The site on this tail assembly chaperone posed a mixed chemical problem. Strands, loops and helices brought acidic, basic and nonpolar side chains close together, so a binder had to cover greasy surface without leaving charges or backbone groups buried and unpaired.

Target: MATDKPTVHYSTAKLSKESKDVDPFRVALSNSKVITFPDLMALESEEAEELLDRIEQLRSTWNVLDDWLSKEDAALLRAEKLTRAQLLRLMKTASKYYQDEYADLGEAAASAR

The binder was an antibody Fv, with its heavy chain (HC) and light chain (LC) each numbered sequentially rather than by an antibody scheme.

Starting Fv: VH: QVQLQESGPGLVKPSETLSLTCTVSGFSVKNKEWHWVRQAPGKGLEWLGVIMHNGDKWYNTPFTSRLTISVDTSKNQFSLKLSSVTAADTAVYYCARIHFTSLSHWGQGTLVTVSS VL: EIVLTQSPDFQSVTPKEKVTITCRASQSVSKTLHWYQQKPDQSPKLLIKHASELISGIPSRFSGSGSGTDFTLTINSLEAEDAATYYCQQSYSAHATFGQGTKLEIK

A model of the two together, with the target as the first chain:
Amino acid sequence: MATDKPTVHYSTAKLSKESKDVDPFRVALSNSKVITFPDLMALESEEAEELLDRIEQLRSTWNVLDDWLSKEDAALLRAEKLTRAQLLRLMKTASKYYQDEYADLGEAAASAR
Amino acid sequence: QVQLQESGPGLVKPSETLSLTCTVSGFSVKNKEWHWVRQAPGKGLEWLGVIMHNGDKWYNTPFTSRLTISVDTSKNQFSLKLSSVTAADTAVYYCARIHFTSLSHWGQGTLVTVSS
Amino acid sequence: EIVLTQSPDFQSVTPKEKVTITCRASQSVSKTLHWYQQKPDQSPKLLIKHASELISGIPSRFSGSGSGTDFTLTINSLEAEDAATYYCQQSYSAHATFGQGTKLEIK
Repeated sequence: MATDKPTVHYSTAKLSKESKDVDPFRVALSNSKVITFPDLMALESEEAEELLDRIEQLRSTWNVLDDWLSKEDAALLRAEKLTRAQLLRLMKTASKYYQDEYADLGEAAASAR
Repeated sequence: QVQLQESGPGLVKPSETLSLTCTVSGFSVKNKEWHWVRQAPGKGLEWLGVIMHNGDKWYNTPFTSRLTISVDTSKNQFSLKLSSVTAADTAVYYCARIHFTSLSHWGQGTLVTVSS
Repeated sequence: EIVLTQSPDFQSVTPKEKVTITCRASQSVSKTLHWYQQKPDQSPKLLIKHASELISGIPSRFSGSGSGTDFTLTINSLEAEDAATYYCQQSYSAHATFGQGTKLEIK
């Protein structure tokens, strides 16, 4: 009789229990109002990949922001009248914030191969 | 489990600088939004200021010339300095963590008395 | 600065009765308005976030409503342990503010 160690499998329930609680990226506007860029990594994976790809392409600002922000926050940001460069810099900063918060997933993915 | 704990001198002389530190456990201070709030004896809560996760700082208007909030990522702490204190600055001082726009985690509070 | 004005400042209440506390903002804060309970010699405790979202572990007798400038905290059947001071707070602005507080006592 062999004493094999059972294979341990991850479950979707265990993944939910182990999820990191990440604070949303909040930005104060010039009039002190605060808008929130929701956590892209908390979106369903197909939805998140599509949105992240559009951000990295640097081609569109407002159709990405309208999909990313709430209607109210998008309207507040529009009222700032930022230049295209300013908007792209803000979008990149918000995206980088979440990338840094989830940096450990890069290590986990490499280990799993 | 996120825990916040204030530390610093309980007694400060008038005209000196009040200096407090909030030590954070179970959560990184880096690039996060951190608040300071105080409460004078028998009075309500008074918001002092915030450091936003992009490094921007916003202070309550009466404190803009006297207040500094800073973060020390190597010690996982954030700090408050309030210069030129008077007896009116006697209060319990709280540090707090924001989560989804609300102050979800508070330190125990530390009483600071400003007295000769 | 967004001023939050609570009403009443103080209320003495019989157990099992319904209590309503209001918070009025000097300008719209959308739903970014939160309620805290503070008992003597304790840190504030978050009860309700985003006007109406009850925090896990808080009894269901607590509820909140409102949007914009007018907000309400309700305690449907007051218990002795609910004797405390209650604060509203907004974080719609980076310059956050608290209401002046409402002290509830039990008769």

All structures and binding outcomes here were computed, and none was measured experimentally. Each design made one swap in the incumbent, the best-ranked variant up to that point.

## Design 1: LC Ser93 to Asp

Once LC Ser93 was swapped to Asp, the predicted hold on the target tightened. The starting Fv could not be placed reliably, so the serine's contacts were unknown. The aspartate lay against target Ser32, hydrogen-bonded to it and formed a salt bridge with target Lys33. This charge pairing probably helped anchor CDR-L3, and the design became the incumbent.

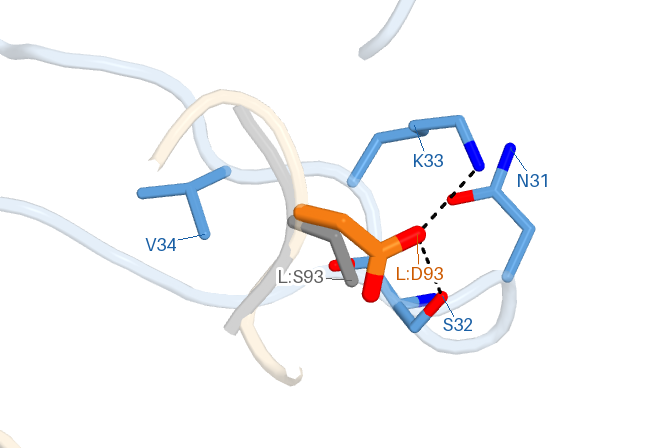
LC Ser93 (gray) to Asp (orange), with target Asn31, Ser32, Lys33 and Val34 in blue. The close-ups each come from a single predicted structure, whose polar contacts are dashed; the text goes by what most predictions agree on, which may be fewer bonds.

## Design 2: HC His53 to Lys

According to the prediction, the HC His53 to Lys variant bound far worse than the incumbent. In CDR-H2, the histidine had hydrogen-bonded to the target's Pro24 backbone and rested against its Phe25, Arg26 and Tyr97. Lysine left no dependable binding geometry, perhaps because it brought a positive charge near that arginine, and was dropped.

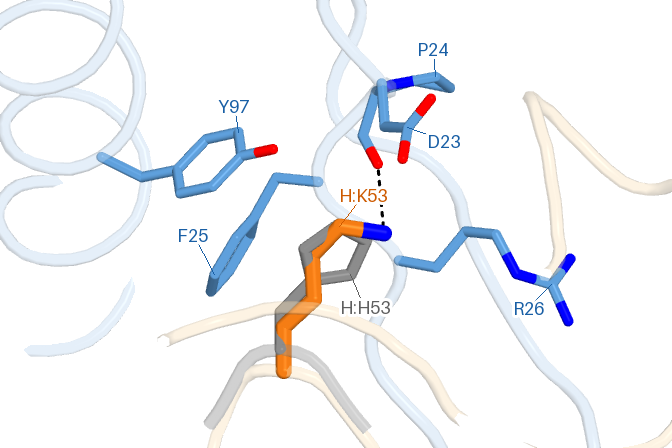
HC His53 to Lys, with target Pro24, Phe25, Arg26 and Tyr97.

## Design 3: LC Ser91 to Gln

With LC Ser91 to Gln, the modelled hold loosened sharply, and the incumbent stayed. This CDR-L3 serine had bonded to target Arg26 through its own backbone. With glutamine the Fv's placement became uncertain, which suggested little room for a longer side chain.

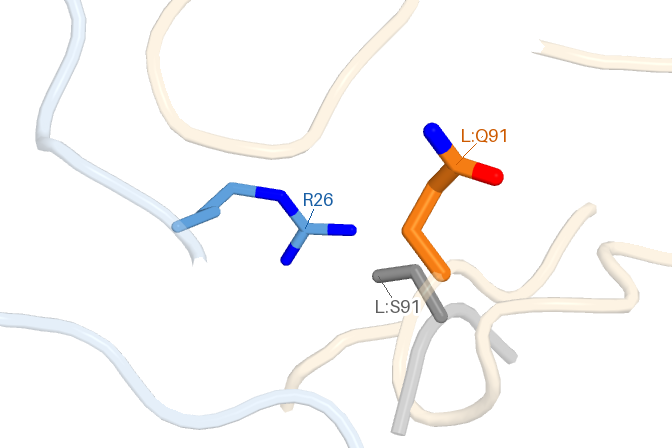
LC Ser91 to Gln, with target Arg26.

## Design 4: LC His95 to Tyr

When LC His95 was swapped to Tyr, the computed grip strengthened. The histidine, in CDR-L3, had made no consistent target contact, whereas tyrosine settled against target Ser32. The larger ring plausibly closed a gap, and the swap was kept.

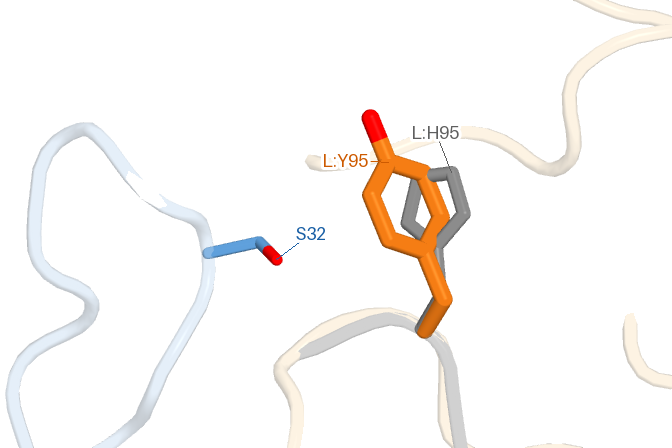
LC His95 to Tyr, with target Ser32.

## Design 5: HC His53 to Gln

The HC His53 to Gln variant was predicted to bind better and became the incumbent. Glutamine retained the bond to the target's Pro24 backbone and the contacts with its Phe25 and Tyr97. It traded packing against target Arg26 for a hydrogen bond to that residue's backbone, and added another to Tyr97. A flexible, neutral amide, both donor and acceptor, seemed well matched to these partners.

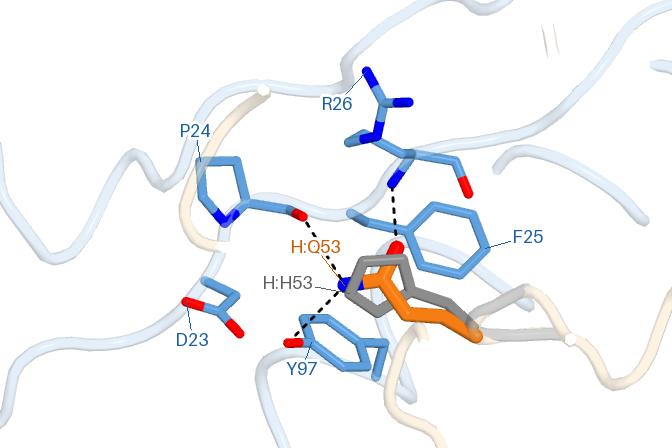
HC His53 to Gln, with target Pro24, Phe25, Arg26 and Tyr97.

## Design 6: LC Ala96 to Leu

With LC Ala96 to Leu, the predicted hold weakened, so alanine remained. Neither residue steadily touched the target from this CDR-L3 position, and HC His99 even gained contact with target Asp23. The contacts did not explain the loss.

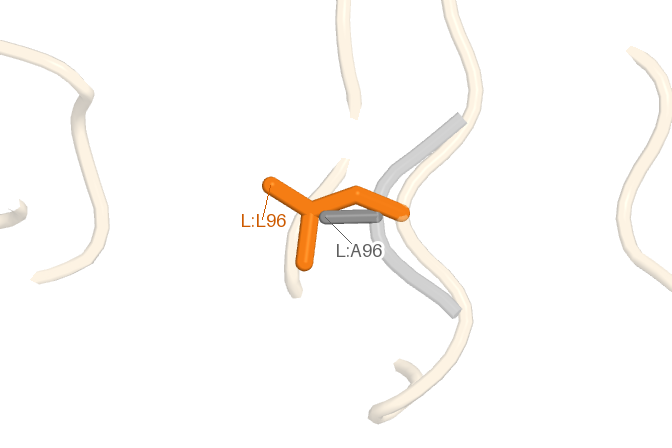
LC Ala96 to Leu, with no target residue near enough to draw.

## Design 7: LC Tyr92 to Val

Once LC Tyr92 was swapped to Val, the modelled hold loosened, and the swap was discarded. The CDR-L3 tyrosine had leaned on target Lys33 and Glu72 and hydrogen-bonded to the latter. Valine, presumably too short, preserved only the main-chain bond with target Val34. Elsewhere, HC Glu33 lost its packing against target Arg26, and LC Ser30 its bond to target Glu72.

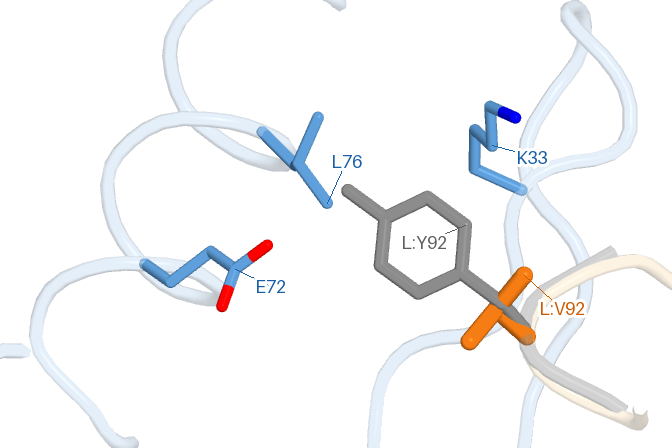
LC Tyr92 to Val, with target Lys33, Glu72 and Leu76.

## Design 8: HC Thr101 to Ser

By the prediction, the HC Thr101 to Ser variant bound better than the incumbent and replaced it. The CDR-H3 threonine had only grazed target Arg26, while serine hydrogen-bonded to it. That bond was not necessarily the cause, since shedding threonine's methyl branch might itself have eased the loop's fit.

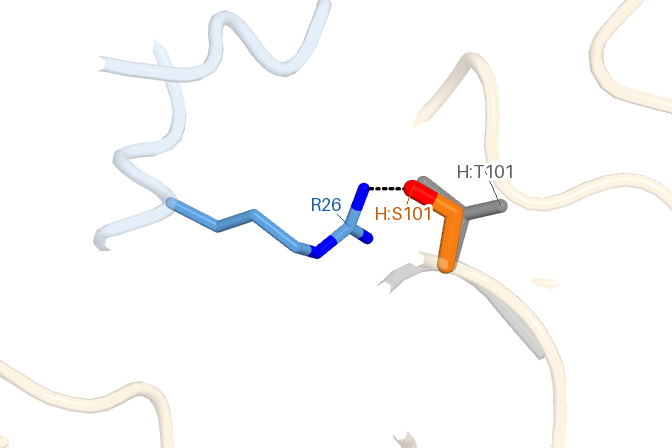
HC Thr101 to Ser, with target Arg26.

## Design 9: LC Ala94 to Lys

With LC Ala94 to Lys, the computed hold weakened greatly, and alanine was retained. It had nestled against target Ser32, the two joined by a backbone hydrogen bond. The lysine variant yielded no trustworthy complex, possibly because a long, charged side chain disrupted this close approach of CDR-L3.

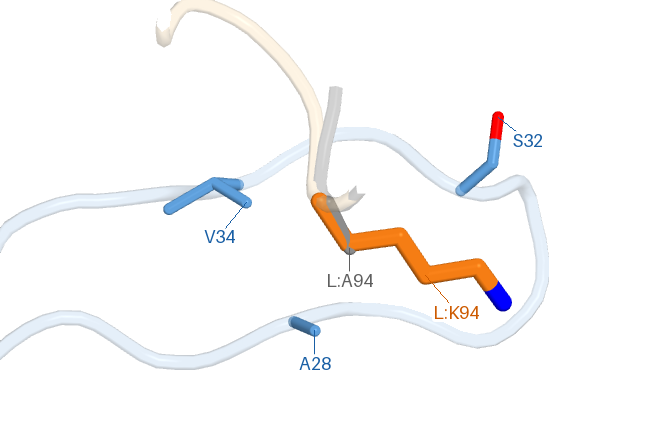
LC Ala94 to Lys, with target Ala28, Ser32 and Val34.

## Design 10: HC Gln53 to Trp

When HC Gln53 was swapped to Trp, the predicted grip slackened, so glutamine stayed. Tryptophan still met target Phe25 and bonded to the Arg26 backbone, and it newly reached target Thr93. However, it gave up the links to target Pro24 and Tyr97, while HC Met52 lost target Val27. Added bulk apparently could not replace the amide's hydrogen bonds.

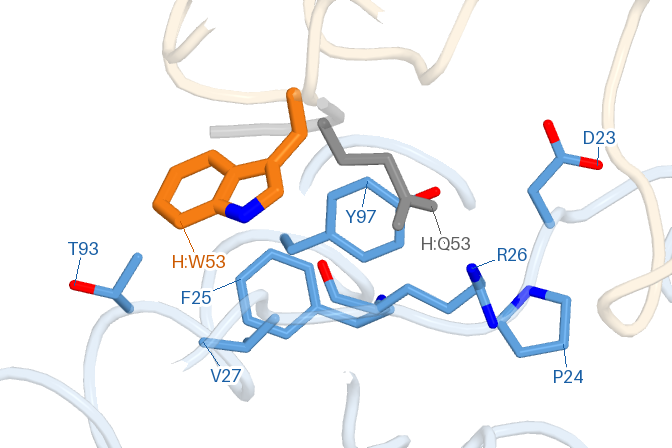
HC Gln53 to Trp, with target Pro24, Phe25, Arg26, Thr93 and Tyr97.

## Design 11: LC Tyr92 to Ile

The LC Tyr92 to Ile variant was predicted to bind worse than the incumbent and was set aside. Like valine, isoleucine kept the backbone bond with target Val34 but lost target Lys33 and Glu72. Both results pointed to a need for tyrosine's reach and hydroxyl, beyond simple hydrophobicity.

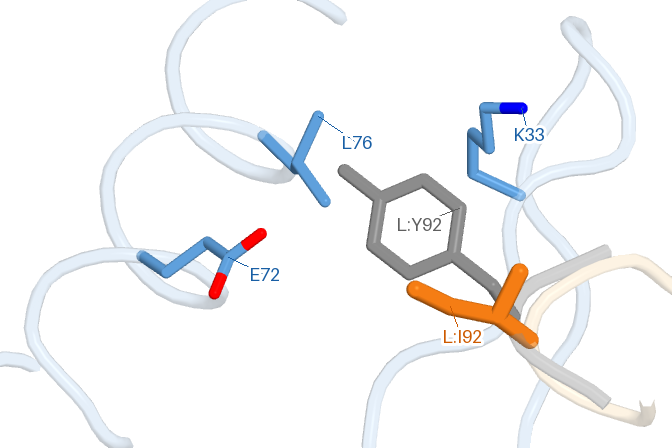
LC Tyr92 to Ile, with target Lys33, Glu72 and Leu76.

## Design 12: HC Phe100 to Tyr

With HC Phe100 to Tyr, the modelled hold was essentially unchanged, and phenylalanine remained. Either CDR-H3 ring rested on target Pro24, and the added hydroxyl found no evident partner on the target.

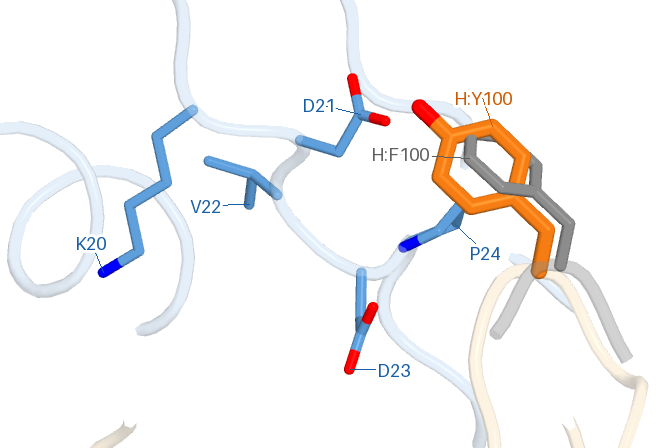
HC Phe100 to Tyr, with target Lys20 through Pro24.

## Design 13: LC Asp93 to Asn

Once LC Asp93 was swapped to Asn, the computed hold loosened, and the incumbent stood. Asparagine still touched target Ser32 but lost the hydrogen bond to it and the salt bridge with target Lys33. LC Gln27 also lost its bond to that lysine. Because Asp and Asn are nearly the same shape, the charge was probably what mattered.

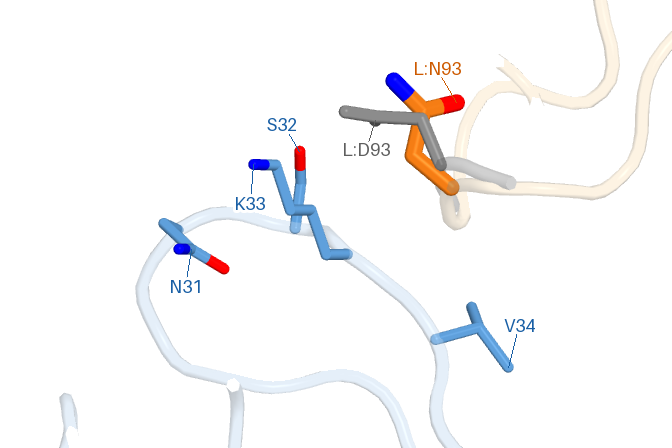
LC Asp93 to Asn, with target Asn31 through Val34.

## Design 14: HC Ser101 to Gly

According to the prediction, the HC Ser101 to Gly variant bound about as well as the incumbent, which was retained. Glycine merely brushed target Arg26, so serine's hydrogen bond looked dispensable. The earlier gain here more likely came from removing threonine's branched side chain.

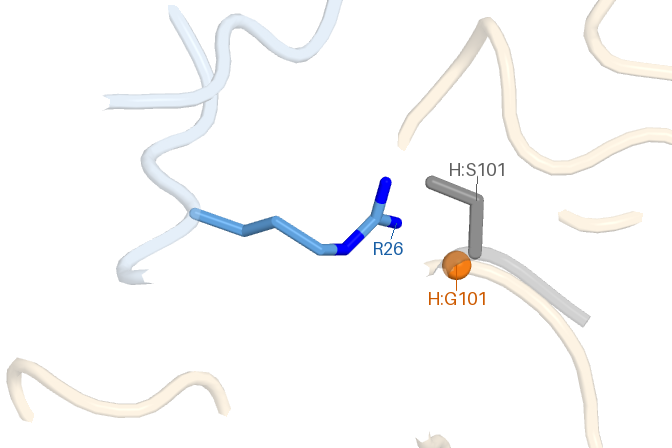
HC Ser101 to Gly, with target Arg26.

## Design 15: HC Met52 to Val

With HC Met52 to Val, the predicted hold loosened drastically, and the swap was rejected. The CDR-H2 methionine had stretched across target Arg26, Val27 and Val34, whereas valine made no lasting contact. Neighbouring HC Gln53 also lost its packing and hydrogen bond with target Tyr97. The long side chain seemed both to cover nonpolar surface and to position the loop.

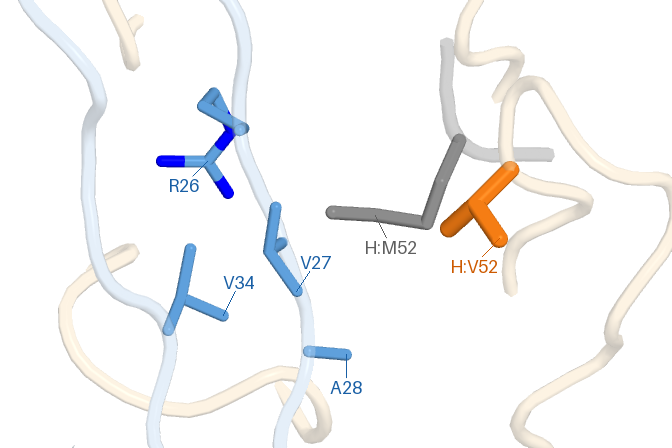
HC Met52 to Val, with target Arg26, Val27, Ala28 and Val34.

## Design 16: LC Ser30 to Asn

When LC Ser30 was swapped to Asn, the modelled grip stayed about the same, and serine was kept. Both CDR-L1 residues hydrogen-bonded to target Glu72. In the variant, the asparagine and LC Tyr92 also pressed against that glutamate, without clear benefit.

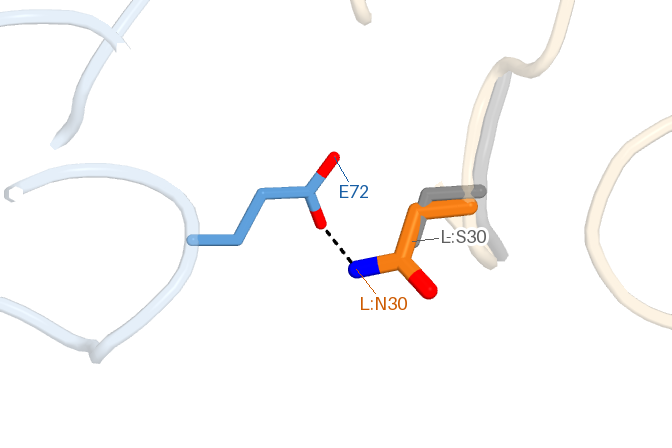
LC Ser30 to Asn, with target Glu72.

## What the predictions favored

Design 8 was the best overall and ranked far above the start in predicted binding. It carried LC Ser93 to Asp, LC His95 to Tyr, HC His53 to Gln and HC Thr101 to Ser.

Final Fv: VH: QVQLQESGPGLVKPSETLSLTCTVSGFSVKNKEWHWVRQAPGKGLEWLGVIMQNGDKWYNTPFTSRLTISVDTSKNQFSLKLSSVTAADTAVYYCARIHFSSLSHWGQGTLVTVSS VL: EIVLTQSPDFQSVTPKEKVTITCRASQSVSKTLHWYQQKPDQSPKLLIKHASELISGIPSRFSGSGSGTDFTLTINSLEAEDAATYYCQQSYDAYATFGQGTKLEIK

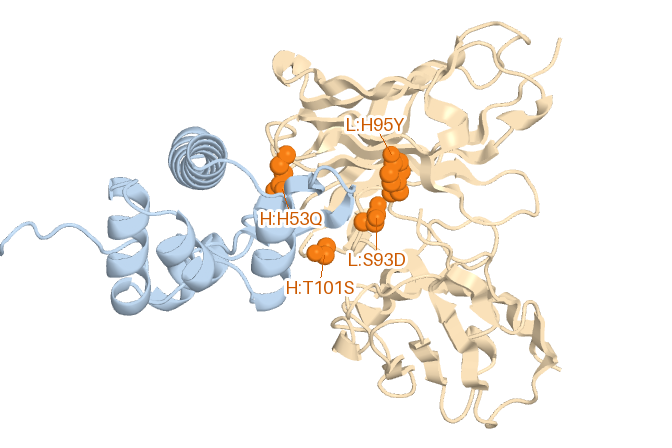
The final complex, with the target pale blue, the binder pale orange and side chains that differed from the start as orange spheres.

On the HC, the predictions favored a long, nonpolar Met52 over the target's strands and a neutral Gln53 bonding to its backbone and Tyr97. Position 100 accepted Phe or Tyr, and position 101 suited a small, unbranched residue. The confidently modelled interface also included salt bridges from HC Lys32, Glu33 and Arg97 to target Glu101, Arg26 and Asp23, respectively, though no swap tested them.

On the LC, they favored Tyr92 reaching target Glu72, an acidic Asp93 opposite target Lys33, and Tyr95 against target Ser32, while position 30 took Ser or Asn. They argued against enlarging LC Ser91, Ala94 or Ala96, neutralizing LC Asp93, replacing LC Tyr92 or HC Met52 with a branched aliphatic residue, and putting Lys or Trp at HC position 53.